# Designing a minibinder against (d)CMP kinase

The binder covers a surface of (d)CMP kinase where strands and loops run between helices near the target's C-terminal end. It is a helical protein of 63 residues, and its first helix makes most of the starting contacts. All structures and effects on binding described here come from computer prediction, not laboratory measurement.

Target sequence: MNILIDGVDASGKSTVAHKLSDKLNMLEVRGSSFELADCTNEELYKHFTKVANLDNAIIQRGIYSNRTYATLYQDYAILSHEQRTTIEDKFKDNTVVIYLTAPEETIINRLEERGDDYVTTDKVSSILGLYKTVMTDAISNSVAVLTYDTSKLSSDEIVEDIIKVIQEPEEHLSDE

Starting binder: SRQRQLNWQAMYLYLLRRIRKLEAAGDEDDAEELAELKRQLQIVKDIYIREFGREAFERFVAQ

This is the structural model for those sequences.
Amino acid sequence: MNILIDGVDASGKSTVAHKLSDKLNMLEVRGSSFELADCTNEELYKHFTKVANLDNAIIQRGIYSNRTYATLYQDYAILSHEQRTTIEDKFKDNTVVIYLTAPEETIINRLEERGDDYVTTDKVSSILGLYKTVMTDAISNSVAVLTYDTSKLSSDEIVEDIIKVIQEPEEHLSDE
Amino acid sequence: SRQRQLNWQAMYLYLLRRIRKLEAAGDEDDAEELAELKRQLQIVKDIYIREFGREAFERFVAQ
């Protein structure tokens, strides 16, 4: 099983990913980045297919990050609907998605403190709106998505809840 | 397919726990979030029944 952690920059993905990796003994992988914006469609699809075929991985950013930014920016490499659906079909069997978010003001303040070169603060509202749409579509396509607001819960609380949620169904079915 | 069912159960239990926590807190500022979580819970239930059958869903929630 894999865990895909996705969300806007400064939402807390790296902190949650590192803590989960330590507690679950899973491999951390960067699944997507802004460097993929210049890929051909074939290169992009091959990349996300390889990522979806991982096992025991905590993946930071994936097809949901790609769809969000490729919708927002011109000349950004994008998957077709069919390619994205094929990747999501693998996720139904092997992945739990963690969507990390926070209020716009919280994200803006964190970005200003960090000096992020890839995301301007004037786009944060659009990015949050696109992520909400993208993640709602994922749920409608039978992908398990757990959402956390990192302004309301600490990274430790989020990590402990993720572990509990993932293990709880096995406790209900352990006698099979 | 078994892992698919476990992942969907995980999501259902997650939503149910969050709803219970917000209902117990009784904070009026949570009303919109609570309504959205309840809508998502219904979507997840409907998909569970479509993919795995009503009998499987009923056994799951009875546990």

Every mutation is in the binder. Each variant is built on the running best and compared with it, beginning with the starting design.

## L6E, Y14M and R17I

Should I expect L6E, Y14M and R17I to leave binding intact, or change it?

Prediction: Change it, for the worse. In the first helix, L6 lies against target P169 and L173, Y14 hydrogen-bonds to the target's T147 backbone, and R17 pairs with target D161 and E168. The replacements cannot supply the same chemistry, and no reliable pose emerges. The damage cannot be assigned to one mutation.

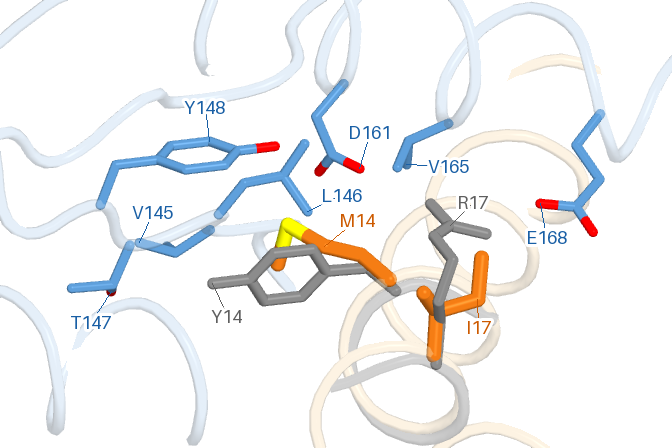
Y14M and R17I, laid onto the earlier pose near target T147, D161 and E168, with old side chains gray, new ones orange and target residues blue. Here and below, any dashes link polar atoms that lie close in one sampled model; a bond that most other predictions lack is treated as absent in the text.

## M11N

Is M11N an improvement over the running best?

Prediction: No, a large step backward. Binder M11 rests on target I139, A144, V145 and L146. Asparagine is shorter and polar, so it may cover this hydrophobic patch poorly in this design. The variant has no dependable placement.

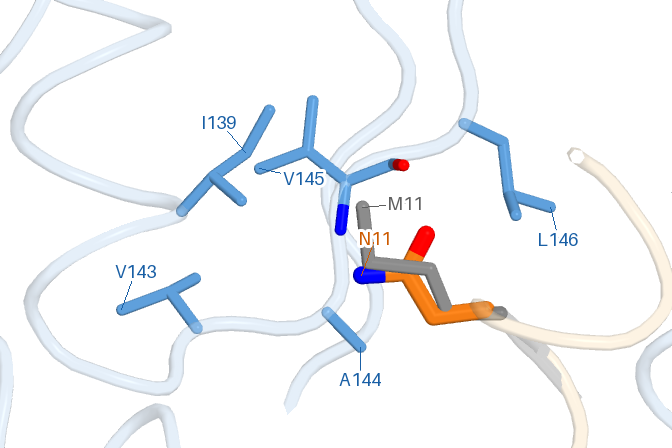
M11N beside target I139, A144, V145 and L146.

## L6I, L13F and R17Y

Is the L6I, L13F and R17Y variant worth synthesizing for tighter binding?

Prediction: No, it probably binds far worse. Both binder leucines touch target P169, and tyrosine cannot reproduce R17's salt bridges. Altered shape or lost charge could be responsible, but the pose is too uncertain to tell.

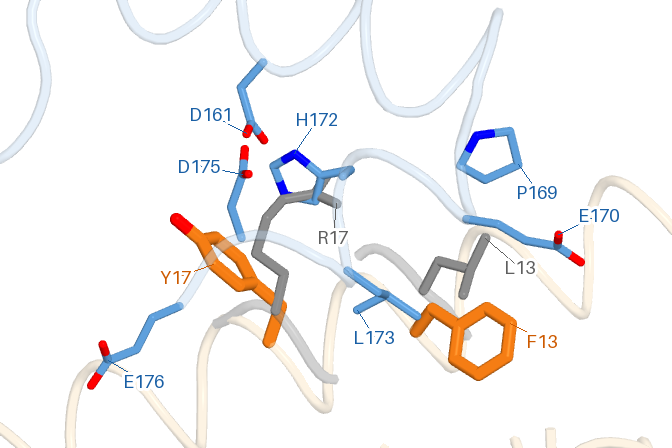
R17Y and L13F near target D161, P169 and L173.

## N7S

Is N7S something I'd regret ordering?

Prediction: Probably; binding gets much worse. Binder N7 hydrogen-bonds to the target's T95 backbone and touches its V96. Serine may be too short to bridge that gap, though no trustworthy pose is available to check.

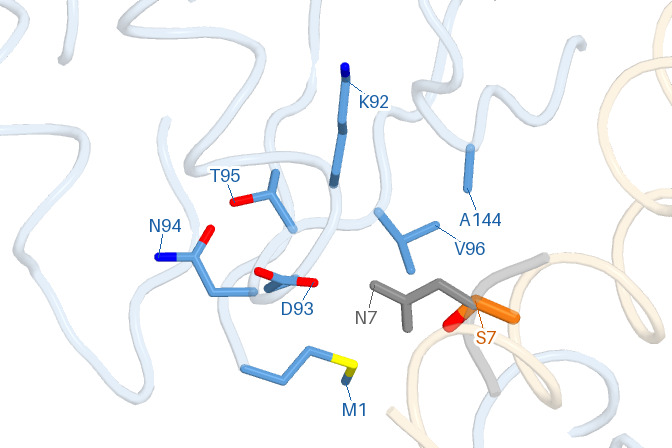
N7S near target T95 and V96.

## R2K and A10W

Is the R2K and A10W variant better, worse or a tie?

Prediction: A tie. Binder W10 extends alanine's contact with target V165 and P169 to the target's M1, V96 and I166. However, binder K2 lacks arginine's hydrogen bond to the target's L173 backbone, and some nearby packing disappears. Gains and losses may cancel. The starting design remains the running best.

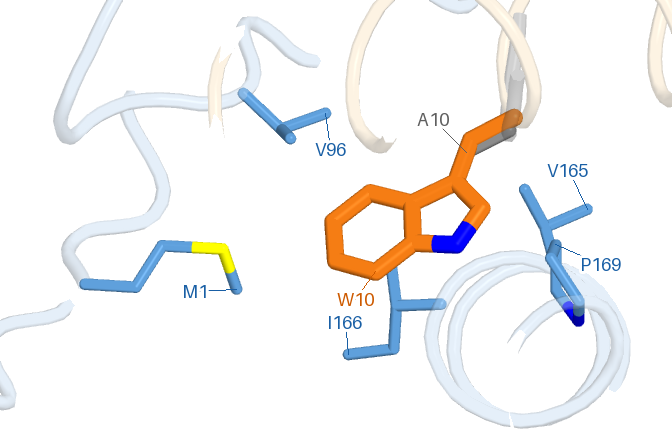
A10W among target M1, V96, V165, I166 and P169.

## E51D

Which way does E51D shift affinity?

Prediction: Upward; affinity likely rises. Both acids hydrogen-bond from the binder's second helix to target S142, so the contacts do not explain the gain. The shorter aspartate may be easier to hold in place. E51D is carried forward.

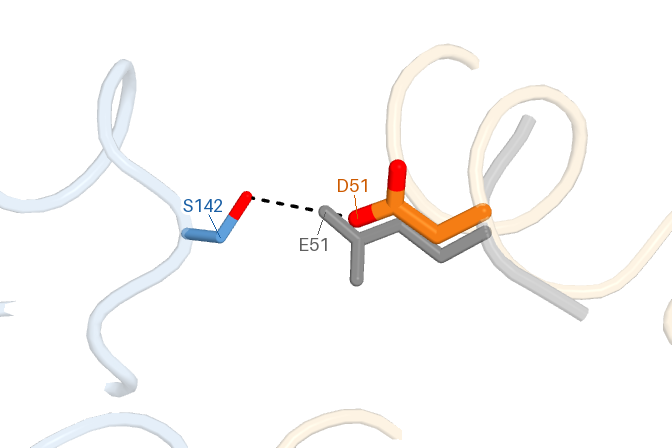
E51D beside target S142.

## Q9V

Should I expect Q9V to change binding?

Prediction: No, it leaves binding about the same. Valine keeps glutamine's contact with target P169 and adds the hydrophobic target L173, while binder R17 loses its salt bridge to target D161. The running best keeps Q9.

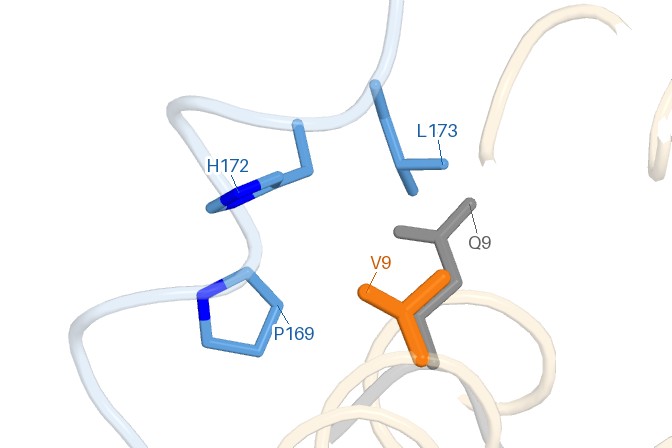
Q9V near target P169 and L173.

## W8Y

Does W8Y improve on the running best?

Prediction: No, it is a major step backward. Binder W8 lies across target I139, S142, V143 and A144. Tyrosine is also aromatic, yet the variant finds no convincing pose, and the contacts leave the reason open.

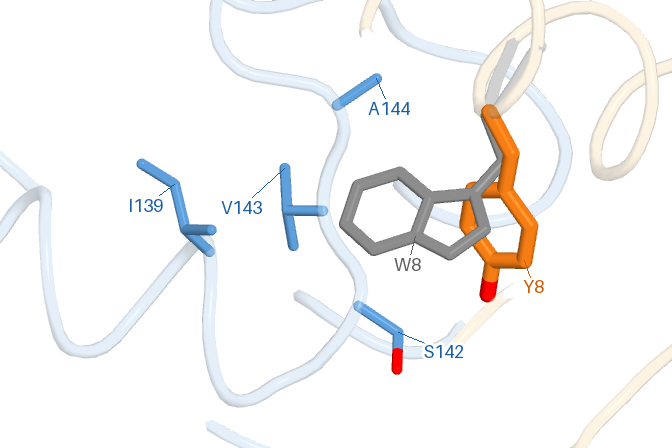
W8Y beside target I139 and S142 to A144.

## W8Q

Is W8Q worth making if I want tighter binding?

Prediction: Yes, likely worth it. Glutamine trades the ring's broad packing for a hydrogen bond to the target's S142 backbone, and binder I43 gains contact with target I139. A flexible amide may suit this loop's backbone better than either ring. W8Q joins the running best.

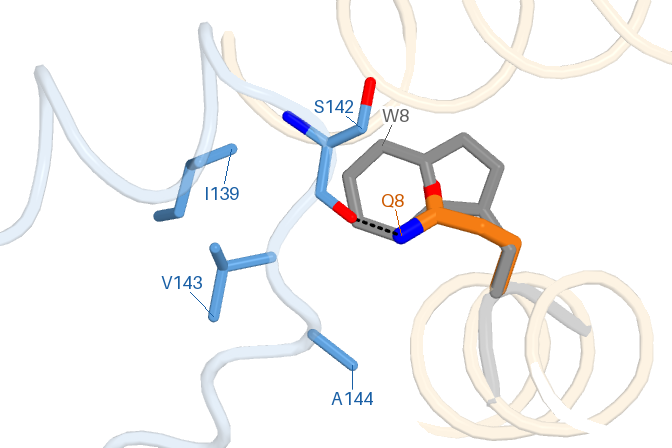
W8Q beside target I139 and S142 to A144.

## Y14H and D27N

Would I regret ordering Y14H with D27N?

Prediction: No, binding improves. Histidine preserves tyrosine's hydrogen bond to the target's T147 backbone and its packing on target L146 and Y148. It gives up target V165, which binder L13 now touches. Binder position 27, in a loop, has no lasting target contact before or after. Y14H is thus the likelier contributor, but is not isolated. Both are carried forward.

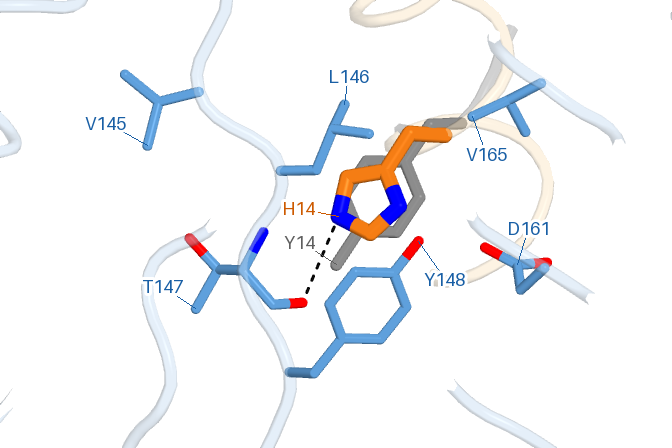
Y14H near target L146, T147, Y148 and V165.

## V61I

How should V61I be tagged: better, worse or tie?

Prediction: Worse. Either side chain only grazes target L173 from the binder's third helix. Elsewhere, binder R20 loses a hydrogen bond to the target's D175 backbone, while binder R17 gains a salt bridge to target E176. These changes offer no clear explanation, and V61 stays.

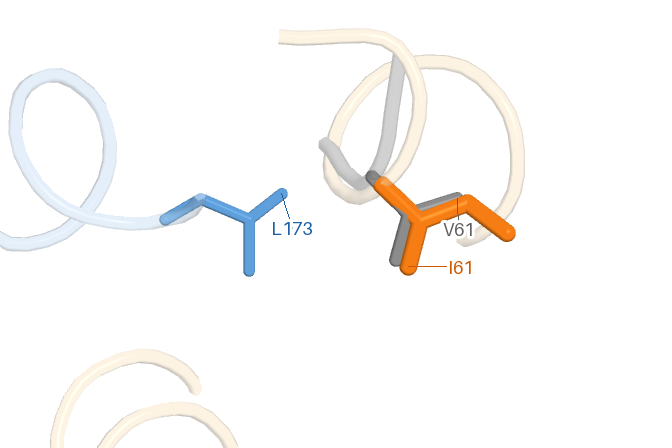
V61I near target L173.

## M11N with Q8, H14, N27 and D51 in place

In which direction does M11N move affinity in this background?

Prediction: Downward; affinity likely drops sharply. Asparagine hydrogen-bonds to the target backbone at V143 and V145 but loses methionine's contact with target I139. The salt bridge between binder E33 and target K152 also goes. The new bonds apparently fail to repay these losses, so M11 stays.

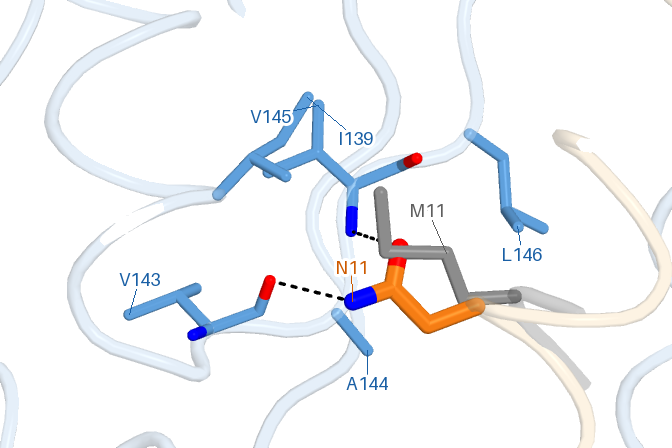
M11N near target I139, V143 and V145.

## M11Q, H14Y and D51V

Should I expect M11Q, H14Y and D51V to leave binding intact?

Prediction: No, they change it greatly for the worse. Binder Q11 bonds to the target's V145 backbone but leaves target I139. Binder Y14 keeps histidine's contacts, and V51 loses aspartate's faint touch on target S142. Binder R4 also loses its salt bridge to target D93. Uncovering I139 may matter, but the effects cannot be separated.

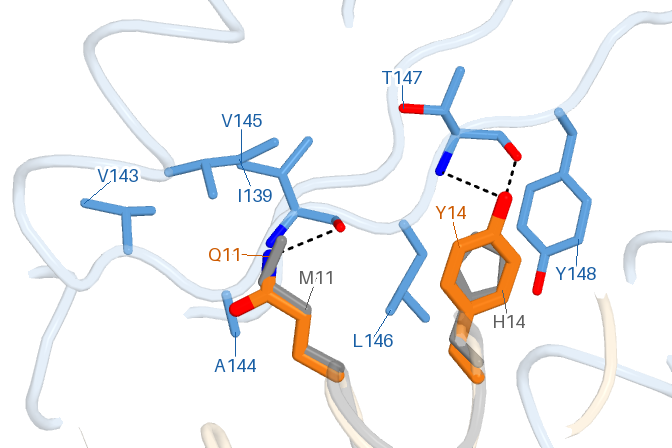
H14Y and M11Q along target I139 and V143 to Y148.

## R17K

Is R17K an improvement over the running best?

Prediction: No, it's on par. Binder R17 pairs with target D161 while sitting near the like-charged target K164. Lysine keeps the charge but has no stable partner, and the binder adopts a different pose, so the tie says little about this salt bridge. R17 stays.

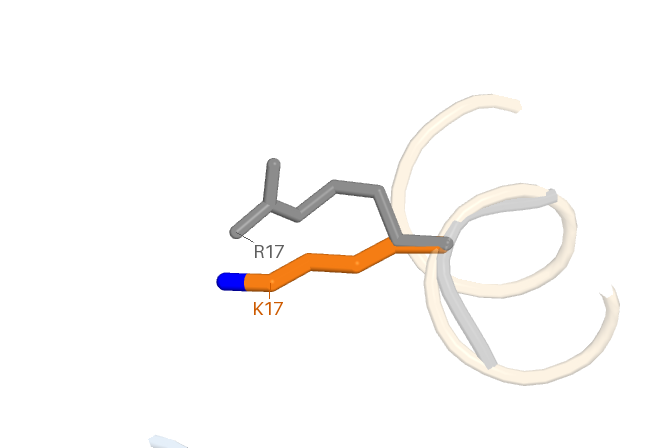
R17K with the old binder laid onto the new pose and no target residue close enough to draw.

## R4H, N7Q and H14M

Is the R4H, N7Q and H14M variant worth synthesizing?

Prediction: No, it probably binds much more weakly. Binder H4 bonds to the target's K92 backbone but drops the salt bridge to target D93. Binder Q7 adds backbone bonds to target F91 and K92, while binder M14 loses the one to target T147. Extra hydrogen bonds in one place need not offset losses in another.

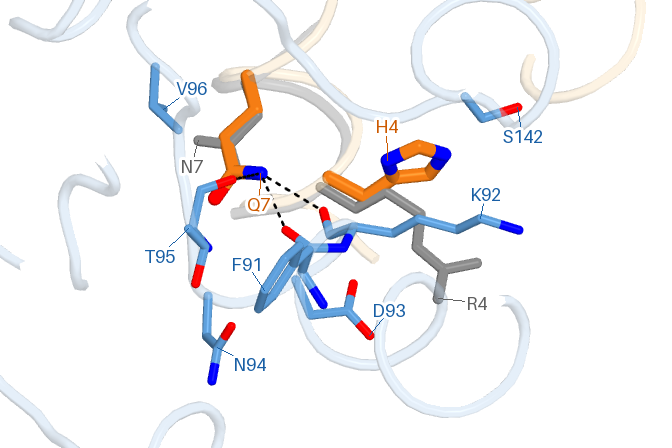
N7Q and R4H near target F91, K92, D93 and T95.

## Q8A, K21Q and V61L

Would I regret ordering Q8A, K21Q and V61L together?

Prediction: Not really; binding is about unchanged. Alanine removes the hydrogen bond to target S142, and binder positions 21 and 61 lose their slight contacts with target L153 and L173. The binder sits differently, so the tie does not show that Q8 is dispensable in the earlier pose. None is kept.

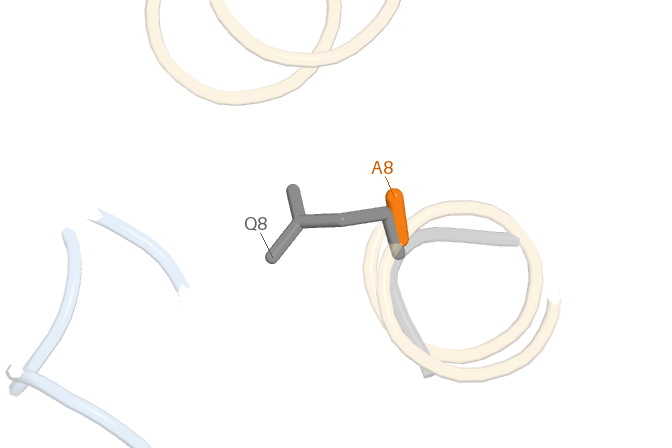
Q8A with the old binder laid onto the new pose and no target residue within drawing range.

## M11N, R17K and I43M

Is the M11N, R17K and I43M variant better, worse or a tie?

Prediction: Better. Binder N11 bonds to the target backbone at V143 and V145 while retaining contact with target I139. Binder K17 pairs with target D161 without arginine's close approach to target K164. In the second helix, I43 only brushes target I139, whereas M43 spreads over target T136, I139 and S140. Binder N7 also gains bonds to the target's K92 and S142 backbone.

Alone, M11N is predicted to be harmful and R17K neutral. Methionine at 43 may supply the hydrophobic cover that position 11 gives up, freeing asparagine to bond, but I43M is never tried alone. All three are carried forward.

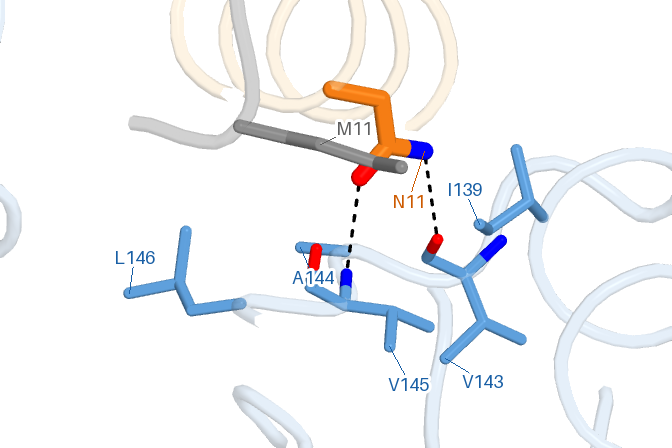
M11N beside target I139, V143 and V145.

## N7R, N11L and H14F

Which way do N7R, N11L and H14F shift affinity?

Prediction: Downward, likely by a lot. Arginine swaps binder N7's backbone bonds to target K92 and S142 for one to target D93. Leucine and phenylalanine side chains cannot form the bonds that binder N11 and H14 make to target V143, V145 and T147. The pose shifts, and binder Q8 loses its hydrogen bonds too. Dismantling this network is a plausible cause.

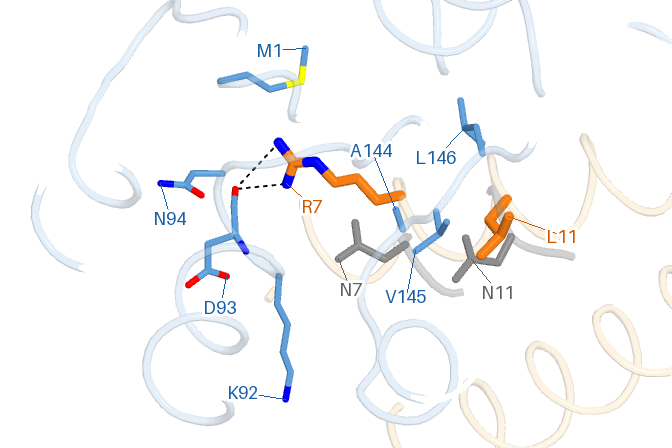
N7R and N11L near target K92, D93, A144 and V145.

## Q63R

Should I expect Q63R to leave binding intact, or change it?

Prediction: Leave it intact. At the binder's C-terminus, glutamine touches target H172 and forms a backbone-to-backbone hydrogen bond with target S174. Arginine rests on target E171 and L173 instead, apparently an even trade between loose chain ends. Q63 stays.

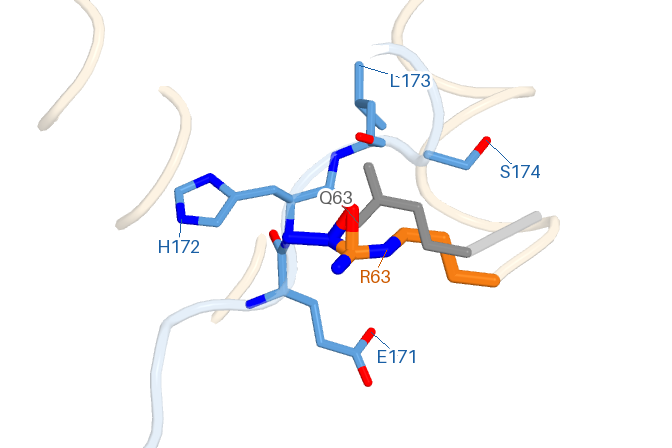
Q63R near target E171 to S174.

## What this target wants from a binder

The overall best design carries W8Q, M11N, Y14H, R17K, D27N, I43M and E51D. It is predicted to bind far better than the start, with a confidently modelled interface.

Final binder: SRQRQLNQQANYLHLLKRIRKLEAAGNEDDAEELAELKRQLQMVKDIYIRDFGREAFERFVAQ

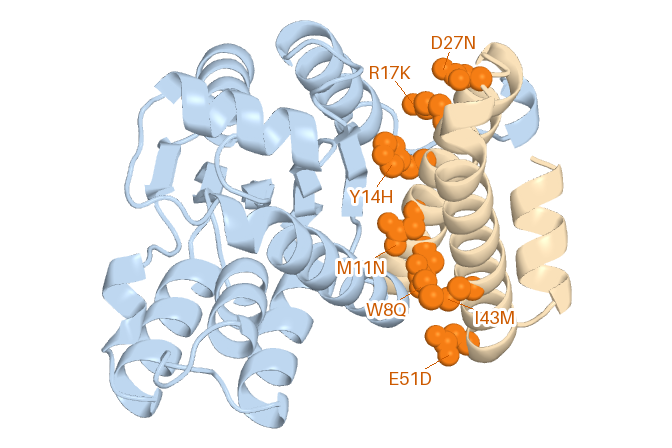
The final complex, with the target pale blue, the binder pale orange and side chains that differ from the start as orange spheres.

The predictions favor a row of polar side chains on the binder's first helix that hydrogen-bond to the target backbone. Asparagine at 7 reaches target K92 and S142, glutamine at 8 reaches target I139, asparagine at 11 reaches target V143 and V145, and histidine at 14 reaches target T147 while packing on its neighbors.

They also favor hydrophobic cover around target I139, supplied by binder M43, with binder I47 alongside on target S140. Asparagine at 11 is favored only in company with M43 and K17; otherwise methionine fares better. Complementary charges flank the patch: binder K17 meets target D161, and binder D30 and E33, which are never varied, meet target K152. At binder position 51, aspartate is preferred to glutamate.

The models disfavor serine at binder position 7, tyrosine at 8, isoleucine at 61, and combinations that put methionine or phenylalanine at 14. The substitutions tried at 9 and 63, and tryptophan at 10 alongside R2K, bring no predicted gain.